# Side-Chain Recognition in a Nanobody Against an Immunity Protein 45 Domain

The target was an immunity protein 45 domain-containing protein from Comamonadaceae.

Target sequence: MSTKEPAIGGVKASWSPLSSWPSTLIYRGTVFRCLKAVWPYENVVDFMVVVDHESPCGFAFIVTTGYKAGHILVKLPVDARAPNAQALSTDWIIANWAYWIYPECPVECVRVIENYPSEVQIEDAALSAPRGLQMK

Starting nanobody, numbered sequentially like the target: QVQLQESGGGSVQAGGSLRLSCVASGSTISDYAVDWYRQAPGKQRELVAGINYADVIIYGDFVKGRFTISRDNAKNTVYLQMDSLKPEDTAVYYCAARGRFFLAGNPEYWGHGTQVTVSS

Predicted starting complex, target first:
């Protein structure tokens, strides 16, 4: 019989469907992974929510994958912002995905993670710490 | 660079119909999200309808059922069919285009506007 105790760590760093995202809010740093993308460049693309004080809603999406990485995808209208929050409305994003964000990827093919994972694998020579780094 | 020219405005009695046209030059209109906005004197500009490059259509909340947006790619034109017009629809109507990126509510290109006047 599995226990009812919370999992160690309590926080999942995994992708979840946008259509069933558990929070009513989407914060800066959130990543949308689109499992369908425009040919011929990429089959999968990611967009990240960033703060943009010049956007009507205070946020924009930037492309974080592929040859278009670093481009602003979209600056959303004021209605995208959740009332009285420093966040986007999940319901608005789902309802307005196809018109405002990225119709090439249906909402049901979008996965969400709160942030990119920050873990680095030691065995990756390209990411190895500089000589002399103190790992206590 | 895209240039947009509206036409089809005018005066009509309440309950009447008008069809607005937005003809584009300098680029292919189907590569853009094209919106119709309106602005009455003393009021903020508001979205009426939009059709994007993937043929997704939206309407402002006040418009449902009365207006229809469409695009004719052969004529490089977007239309707004306005039926069951009411006096509160009186405004200058603007066609605006937003590129595929930078679609935030700041269109890159605007037409000059066409007046629609609806009498009681």
């Amino acid at each position: 019989m599995s226990t009812k105790e919370p999992a160690i760590g309590g926080v999942k760093a995994s992708w979840s469907p946008l259509s069933s995202w558990p929070s009513t809010l989407i914060y800066r740093g959130t990543v949308f992974r689109c499992l369908k993308a425009v040919w011929p460049y990429e089959n999968v693309v990611d967009f990240m929510v960033v703060v943009d004080h010049e956007s009507p809603c205070g946020f924009a999406f930037i492309v974080t994958t592929g040859y278009k990485a670093g481009h602003i995808l979209v600056k959303l209208p004021v209605d995208a912002r959740a009332p009285n929050a420093q966040a986007l409305s999940t319901d608005w994003i789902i309802a307005n995905w196809a018109y405002w964000i990225y119709p090439e990827c249906p909402v049901e093919c979008v996965r969400v993670i709160e942030n990119y994972p920050s873990e680095v694998q030691i065995e990756d020579a390209a990411l190895s710490a500089p000589r002399g780094l103190q790992m206590k | 660079q895209v240039q947009l020219q509206e036409s089809g405005g005018g005066s009509v009695q309440a309950g009447g119909s008008l069809r607005l046209s937005c003809v584009a030059s300098g680029s292919t209109i189907s590569d853009y999200a094209v919106d119709w906005y309106r602005q009455a004197p003393g009021k903020q500009r508001e979205l009426v309808a939009g059709i994007n490059y993937a043929d997704v259509i939206i309407y402002g909340d006040f418009v449902k059922g009365r207006f229809t947006i469409s695009r004719d790619n052969a004529k490089n034109t977007v239309y707004l069919q306005m039926d069951s017009l009411k006096p509160e629809d009186t405004a200058v109507y603007y066609c605006a285009a937003r590129g595929r990126f930078f679609l935030a509510g700041n269109p890159e290109y605007w037409g000059h506007g066409t007046q629609v006047t609806v009498s009681s």

All structures and mutational effects described here were computed, and none was measured by experiment.

## G50→P/N52→P/I58→L/R98→F

With G50→P/N52→P/I58→L/R98→F, predicted binding suffered greatly relative to the starting design, which remained the baseline. In that design, the binder's N52 hydrogen-bonded to the backbone of target A98 and Y99. Binder N52 and I58 also packed against target Y99, G50 grazed it, and R98 lay against target W100.

The mutant could not be placed reliably on the target. Proline lacks asparagine's side-chain amide, and two prolines may have distorted CDR2, but no single mutation could be blamed.

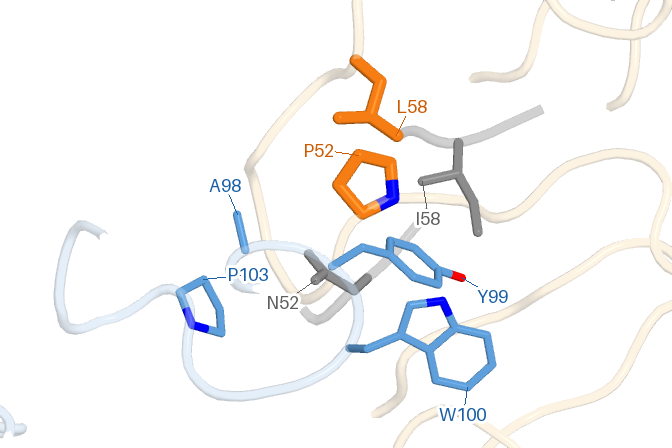
N52→P and I58→L are overlaid on the earlier pose near target A98, Y99, W100 and P103, with old side chains gray, new ones orange and target residues blue. Only one of the repeated predictions is pictured each time, with dashes for its possible hydrogen bonds; the text counts only contacts that most of the models share.

## V34→M/N106→Y

V34→M/N106→Y was expected to strengthen binding, and this mutant became the baseline. In CDR1, M34 only brushed target Y99, as valine had. In CDR3, N106 had grazed target P56, whereas Y106 found no consistent partner. The binder's F101 gained packing against target P40, so the benefit may have been indirect, although the contacts did not reveal which mutation was responsible.

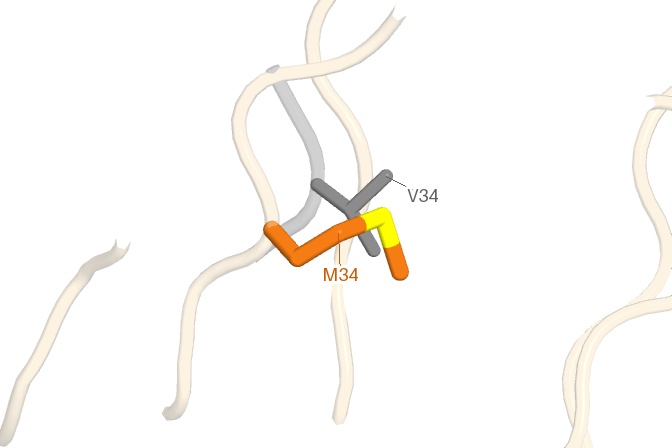
The V34→M site is shown, with no target residue near enough to draw.

## N52→I/R100→Y

Compared with the baseline, N52→I/R100→Y was predicted to bind far worse and was discarded. The binder's N52 had hydrogen-bonded to the backbone of target A98 and Y99, and its R100 in CDR3 had formed a salt bridge with target E104. Isoleucine's side chain cannot form hydrogen bonds, and tyrosine carries no positive charge. Either loss could explain why no dependable pose emerged.

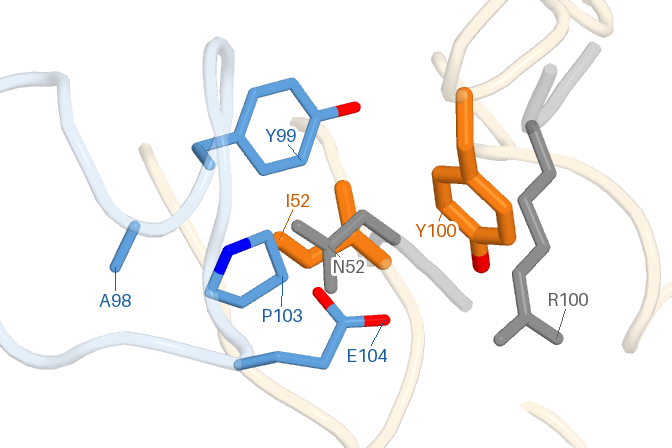
N52→I and R100→Y are superimposed on the earlier pose beside target A98, Y99, P103 and E104.

## P107→G

What P107→G did to modelled binding was improve it, and the mutation was carried forward. Neither residue at this CDR3 position made lasting contact with the target. Nearby, however, the binder's F101 exchanged packing on target P40 for packing on I72, and its F102 gained a backbone hydrogen bond to target K68. Proline restricts the backbone while glycine frees it, so the loop probably settled into a better-fitting shape.

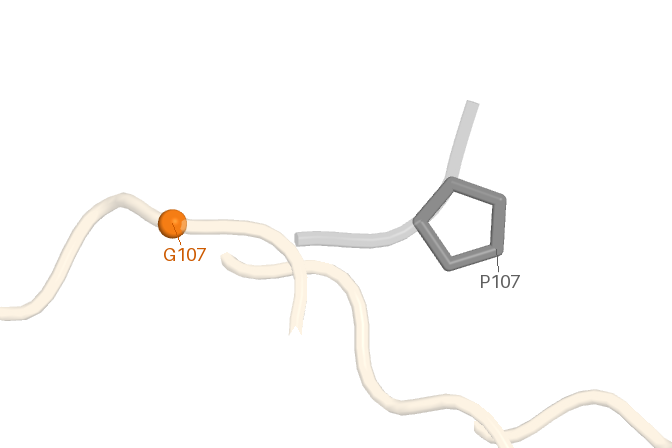
P107→G is shown with the old binder laid onto the new pose and no target residue within drawing range.

## F101→P

Prediction placed F101→P about level with the baseline, and it was not adopted. The binder's F101 had spread across target I72, L73, V74 and K75, while proline retained only L73. Meanwhile, binder Y53 gained packing and a hydrogen bond with target E104. That gain may have offset the loss, and a large aromatic ring appeared dispensable at binder position 101.

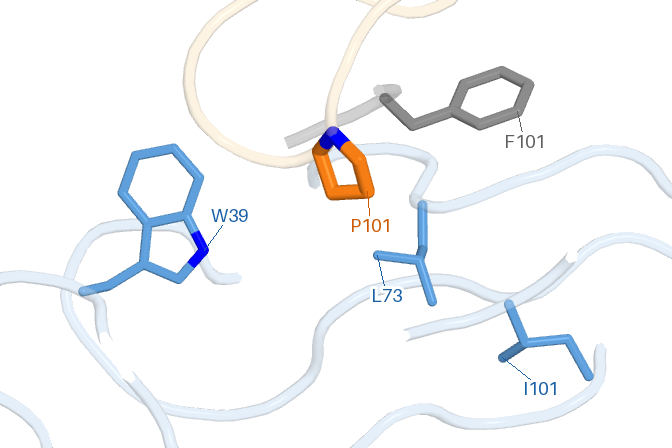
F101→P appears near target W39, L73 and I101, with the old binder laid onto the new pose.

## N52→D/Y53→R/F102→E/L103→F

The computed binding outlook for N52→D/Y53→R/F102→E/L103→F was strongly negative, and the baseline stood. In CDR2, N52 had bonded to the backbone of target A98 and Y99, and Y53 had rested on target P103. In CDR3, F102 had packed against target K68, H71 and L73, while L103 had no regular partner.

The mutant gave no credible complex. Three interface residues had become charged at once, and burying charge is costly without a suitable partner, which offers a plausible but untested explanation.

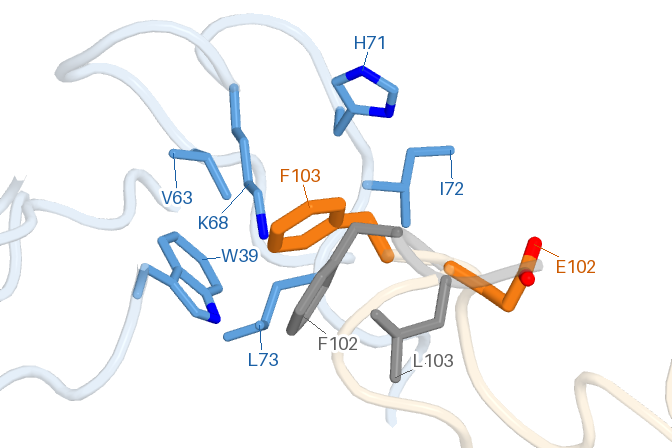
F102→E and L103→F are shown with target W39, V63, K68, H71, I72 and L73.

## R98→L/L103→F

In the case of R98→L/L103→F, computed binding fell sharply, and neither mutation was kept. The binder's R98 had packed on target W100, which the shorter leucine scarcely reached. Binder position 103 stayed out of steady contact, but neighbouring F102 lost its backbone hydrogen bond to target K68. Arginine's long chain and flat, charged tip suit a tryptophan ring, so losing that pairing probably mattered, though L103→F may also have disturbed the loop.

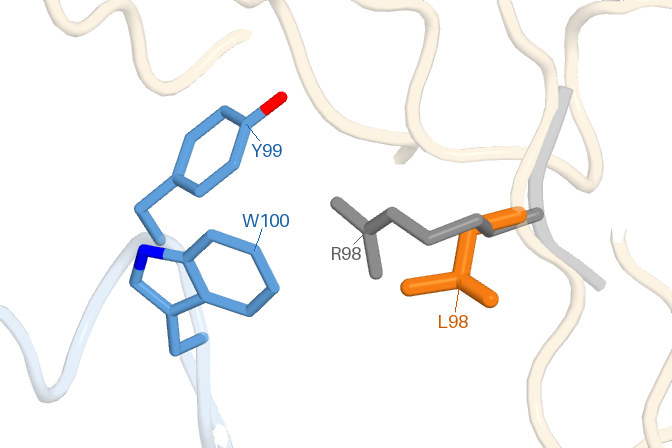
R98→L is shown beside target Y99 and W100.

## G99→A

G99→A was predicted to leave binding essentially unchanged, so the baseline was retained. Neither residue at this CDR3 position engaged the target consistently. Elsewhere in the binder, Y53 gained a hydrogen bond to target E104, F101 moved from target I72 to K68, and Y106 picked up target I72. The added methyl group seemed to redistribute contacts without net benefit.

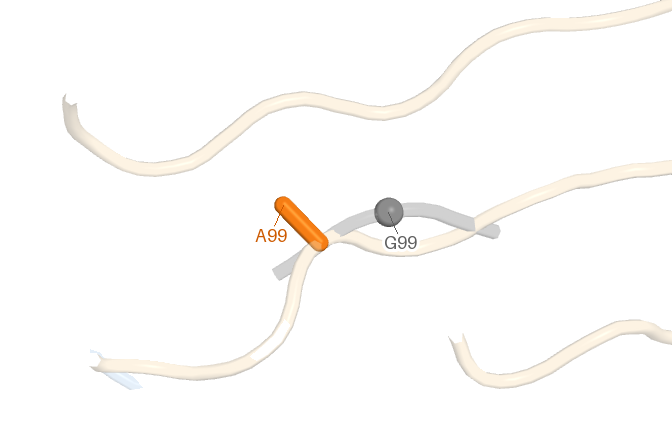
The G99→A site is shown, with no target residue close enough to include.

## G50→P/I51→A

Against the baseline, G50→P/I51→A came out far worse in prediction and was set aside. The binder's G50 had only skimmed target Y99, but I51 had hydrogen-bonded to it through the backbone. No trustworthy pose was found for the mutant. Alanine can make the same backbone bond in principle, so the cause may have been structural, either strain from proline or the loss of isoleucine's support for CDR2.

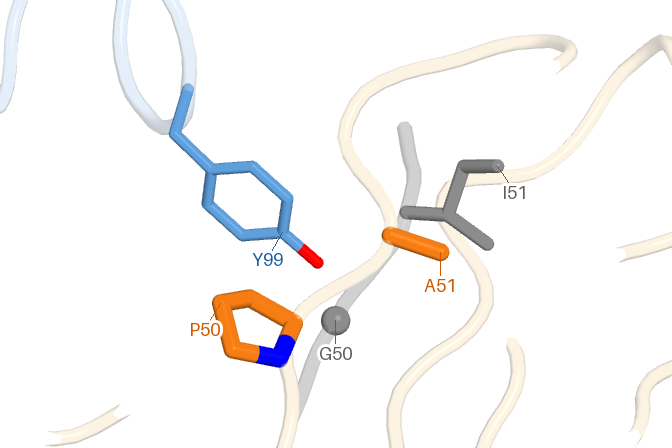
G50→P and I51→A are overlaid on the earlier pose next to target Y99.

## G99→A/F101→P/F102→L/A104→D

The predicted effect of G99→A/F101→P/F102→L/A104→D was to improve binding, and all four CDR3 mutations entered the baseline. Binder D104 formed a salt bridge with target K68, where alanine had made no steady contact. Binder L102 gave up phenylalanine's packing on target K68, H71 and L73 for packing on W39, while keeping the backbone hydrogen bond to K68.

Binder P101 lay against target L73 and Y102 instead of the I72–K75 stretch, and A99 remained without a partner. Binder Y106 gained packing on target I72, and Y53 gained packing and a hydrogen bond with target E104. Since G99→A and F101→P had each been neutral alone, the new salt bridge and leucine contact were attractive explanations, but neither was isolated.

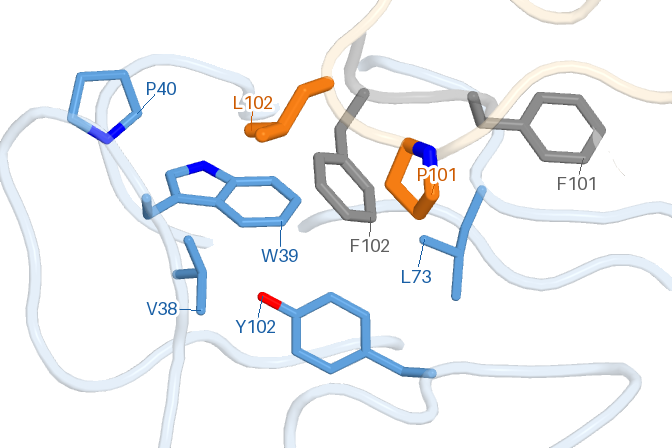
F102→L and F101→P are shown among target V38, W39, P40, L73 and Y102, with the old binder laid onto the new pose.

## N52→W/L102→Q

Modelling put N52→W/L102→Q far below the baseline, which was kept. The mutations replaced the binder amide that bonded to the backbone of target A98 and Y99, and the leucine that packed on target W39. No reliable pose resulted. Tryptophan may have been too bulky for the first site, and glutamine too polar for the second.

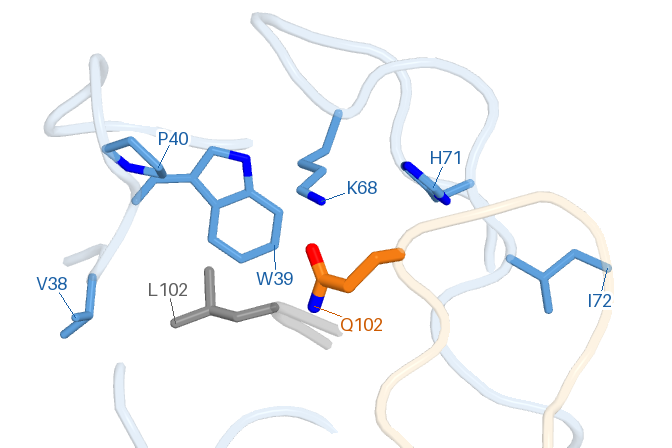
L102→Q is superimposed on the earlier pose near target V38, W39, P40, K68, H71 and I72.

## Y53→F

For Y53→F, the predicted outlook was weaker binding, and tyrosine was retained. At this CDR2 position, phenylalanine preserved the packing on target P103 and E104 but lost the hydrogen bond to E104. Because the two residues differ only by a hydroxyl group, the comparison pointed fairly directly to the value of a hydrogen-bond donor beside the target's glutamate.

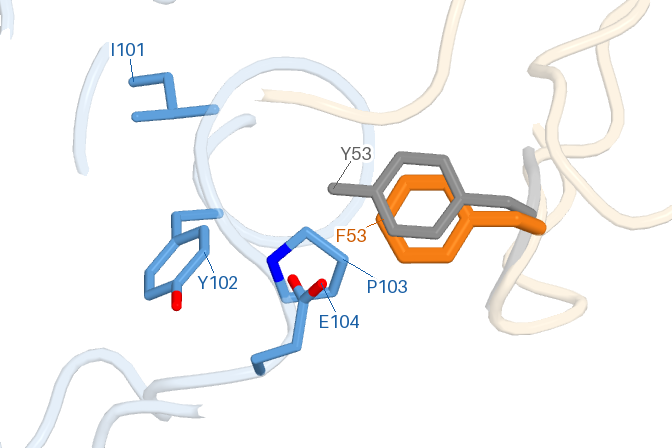
Y53→F is shown with target I101, Y102, P103 and E104.

## G50→Q/V56→N/I58→F/G105→K

Under G50→Q/V56→N/I58→F/G105→K, predicted binding deteriorated severely, and the mutant was dropped. The binder's V56 had packed on target A98 and Y99, with I58 also against Y99 and G50 at its edge. In CDR3, G105 had made a backbone hydrogen bond to target H71.

The mutant had no convincing placement. Added bulk and polarity around target Y99 could have spoiled the fit, as could a lysine introduced near target K68.

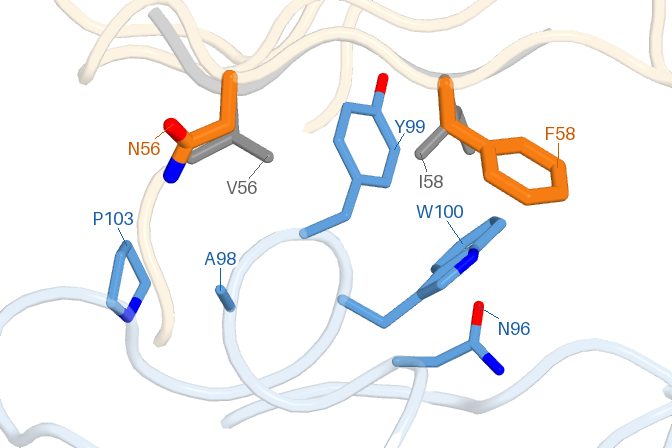
V56→N and I58→F are overlaid on the earlier pose beside target N96, A98, Y99, W100 and P103.

## D55→R/V56→I/L102→F/Y106→A

D55→R/V56→I/L102→F/Y106→A was expected to weaken binding, so the baseline held. In CDR2, position 55 stayed clear of steady contact, and I56 packed on target A98 and Y99 as valine had. Binder F102 reached target W39, V63, K68, H71 and L73, but no longer showed leucine's backbone hydrogen bond to K68.

Alanine at binder position 106 lost all the packing that tyrosine had by then established on target I72, V74 and K75. The broader reach of F102 apparently did not compensate, although the individual effects could not be separated.

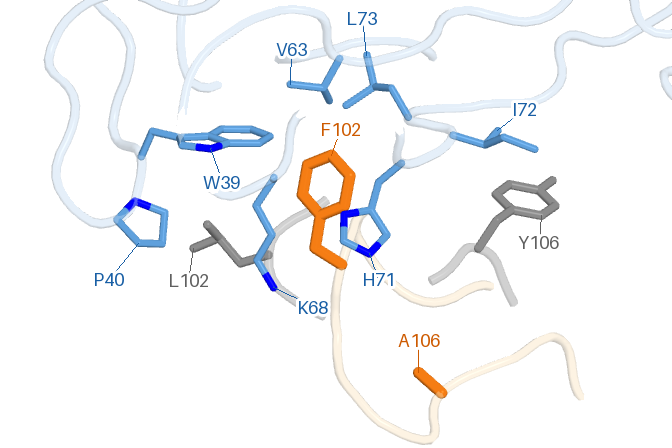
L102→F and Y106→A are shown with target W39, P40, V63, K68, H71, I72 and L73.

## G50→R/R98→K

Relative to the baseline, G50→R/R98→K was computed to be far worse and was not taken up. The binder's G50 had lain at the edge of target Y99 and its R98 against target W100, but the mutant could not be positioned with confidence. Lysine preserves arginine's charge without its flat guanidinium group, while arginine at position 50 adds considerable bulk. Either change could have been responsible.

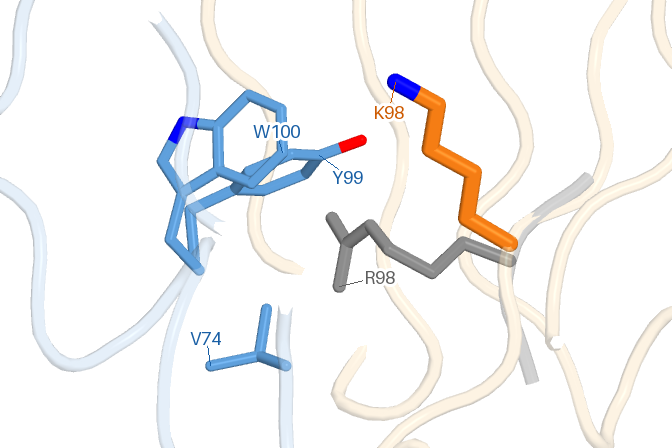
R98→K is superimposed on the earlier pose near target V74, Y99 and W100.

## G50→F/R98→H

What G50→F/R98→H did to predicted binding was reduce it greatly, leaving the baseline in place. No dependable complex remained to compare with the contacts of binder G50 and R98 at target Y99 and W100. Histidine is shorter than arginine and mostly uncharged, and phenylalanine may not have fitted where glycine sat.

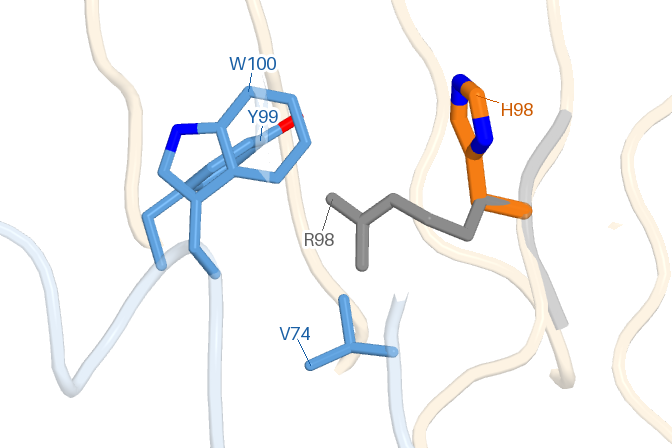
R98→H is overlaid on the earlier pose with target V74, Y99 and W100.

## The resulting design

The best design carried V34→M/G99→A/F101→P/F102→L/A104→D/N106→Y/P107→G. It was predicted to bind far better than the starting nanobody, with a confidently modelled interface.

Final sequence: QVQLQESGGGSVQAGGSLRLSCVASGSTISDYAMDWYRQAPGKQRELVAGINYADVIIYGDFVKGRFTISRDNAKNTVYLQMDSLKPEDTAVYYCAARARPLLDGYGEYWGHGTQVTVSS

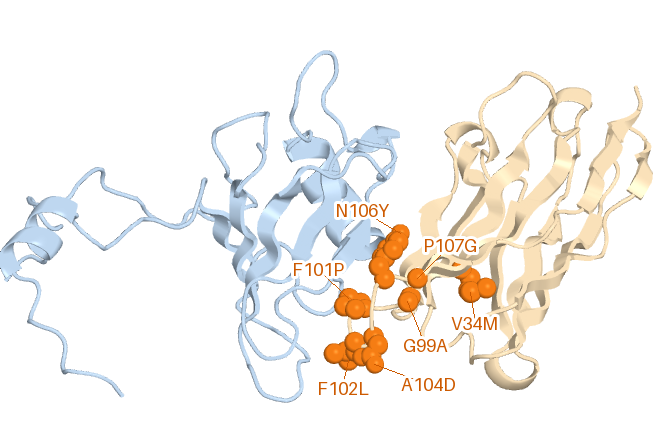
The whole final complex is shown with the target pale blue, the binder pale orange and side chains that differ from the start as orange spheres.

## What the predictions favor

Around target A98, Y99 and W100, the predictions favored the original binder residues. D35 and the backbone of I51 hydrogen-bonded to target Y99, N52 bonded to the target backbone, aliphatic V56 and I58 supplied packing, and R98 covered target W100. Every mutant that replaced binder G50, N52 or R98 fared far worse. Those replacements always came with other mutations, so they are best avoided without being individually proven harmful.

At target P103 and E104, the preference was for an aromatic ring with a hydroxyl group at binder position 53, with phenylalanine a poorer substitute. Binder A54 packed on target P103, and positively charged R100 paired with target E104.

Across target W39 and K68–K75, the favored CDR3 combined nonpolar P101 and L102, acidic D104 opposite target K68, and aromatic Y106 over target I72, V74 and K75. Backbone hydrogen bonds from binder L102 and G105 completed this patch. Mutants that included a polar residue at binder position 102, lysine at 105 or alanine at 106 were disfavored. Finally, the predictions preferred glycine to proline at binder position 107, which made no steady contact itself but probably let the loop present these groups to the target.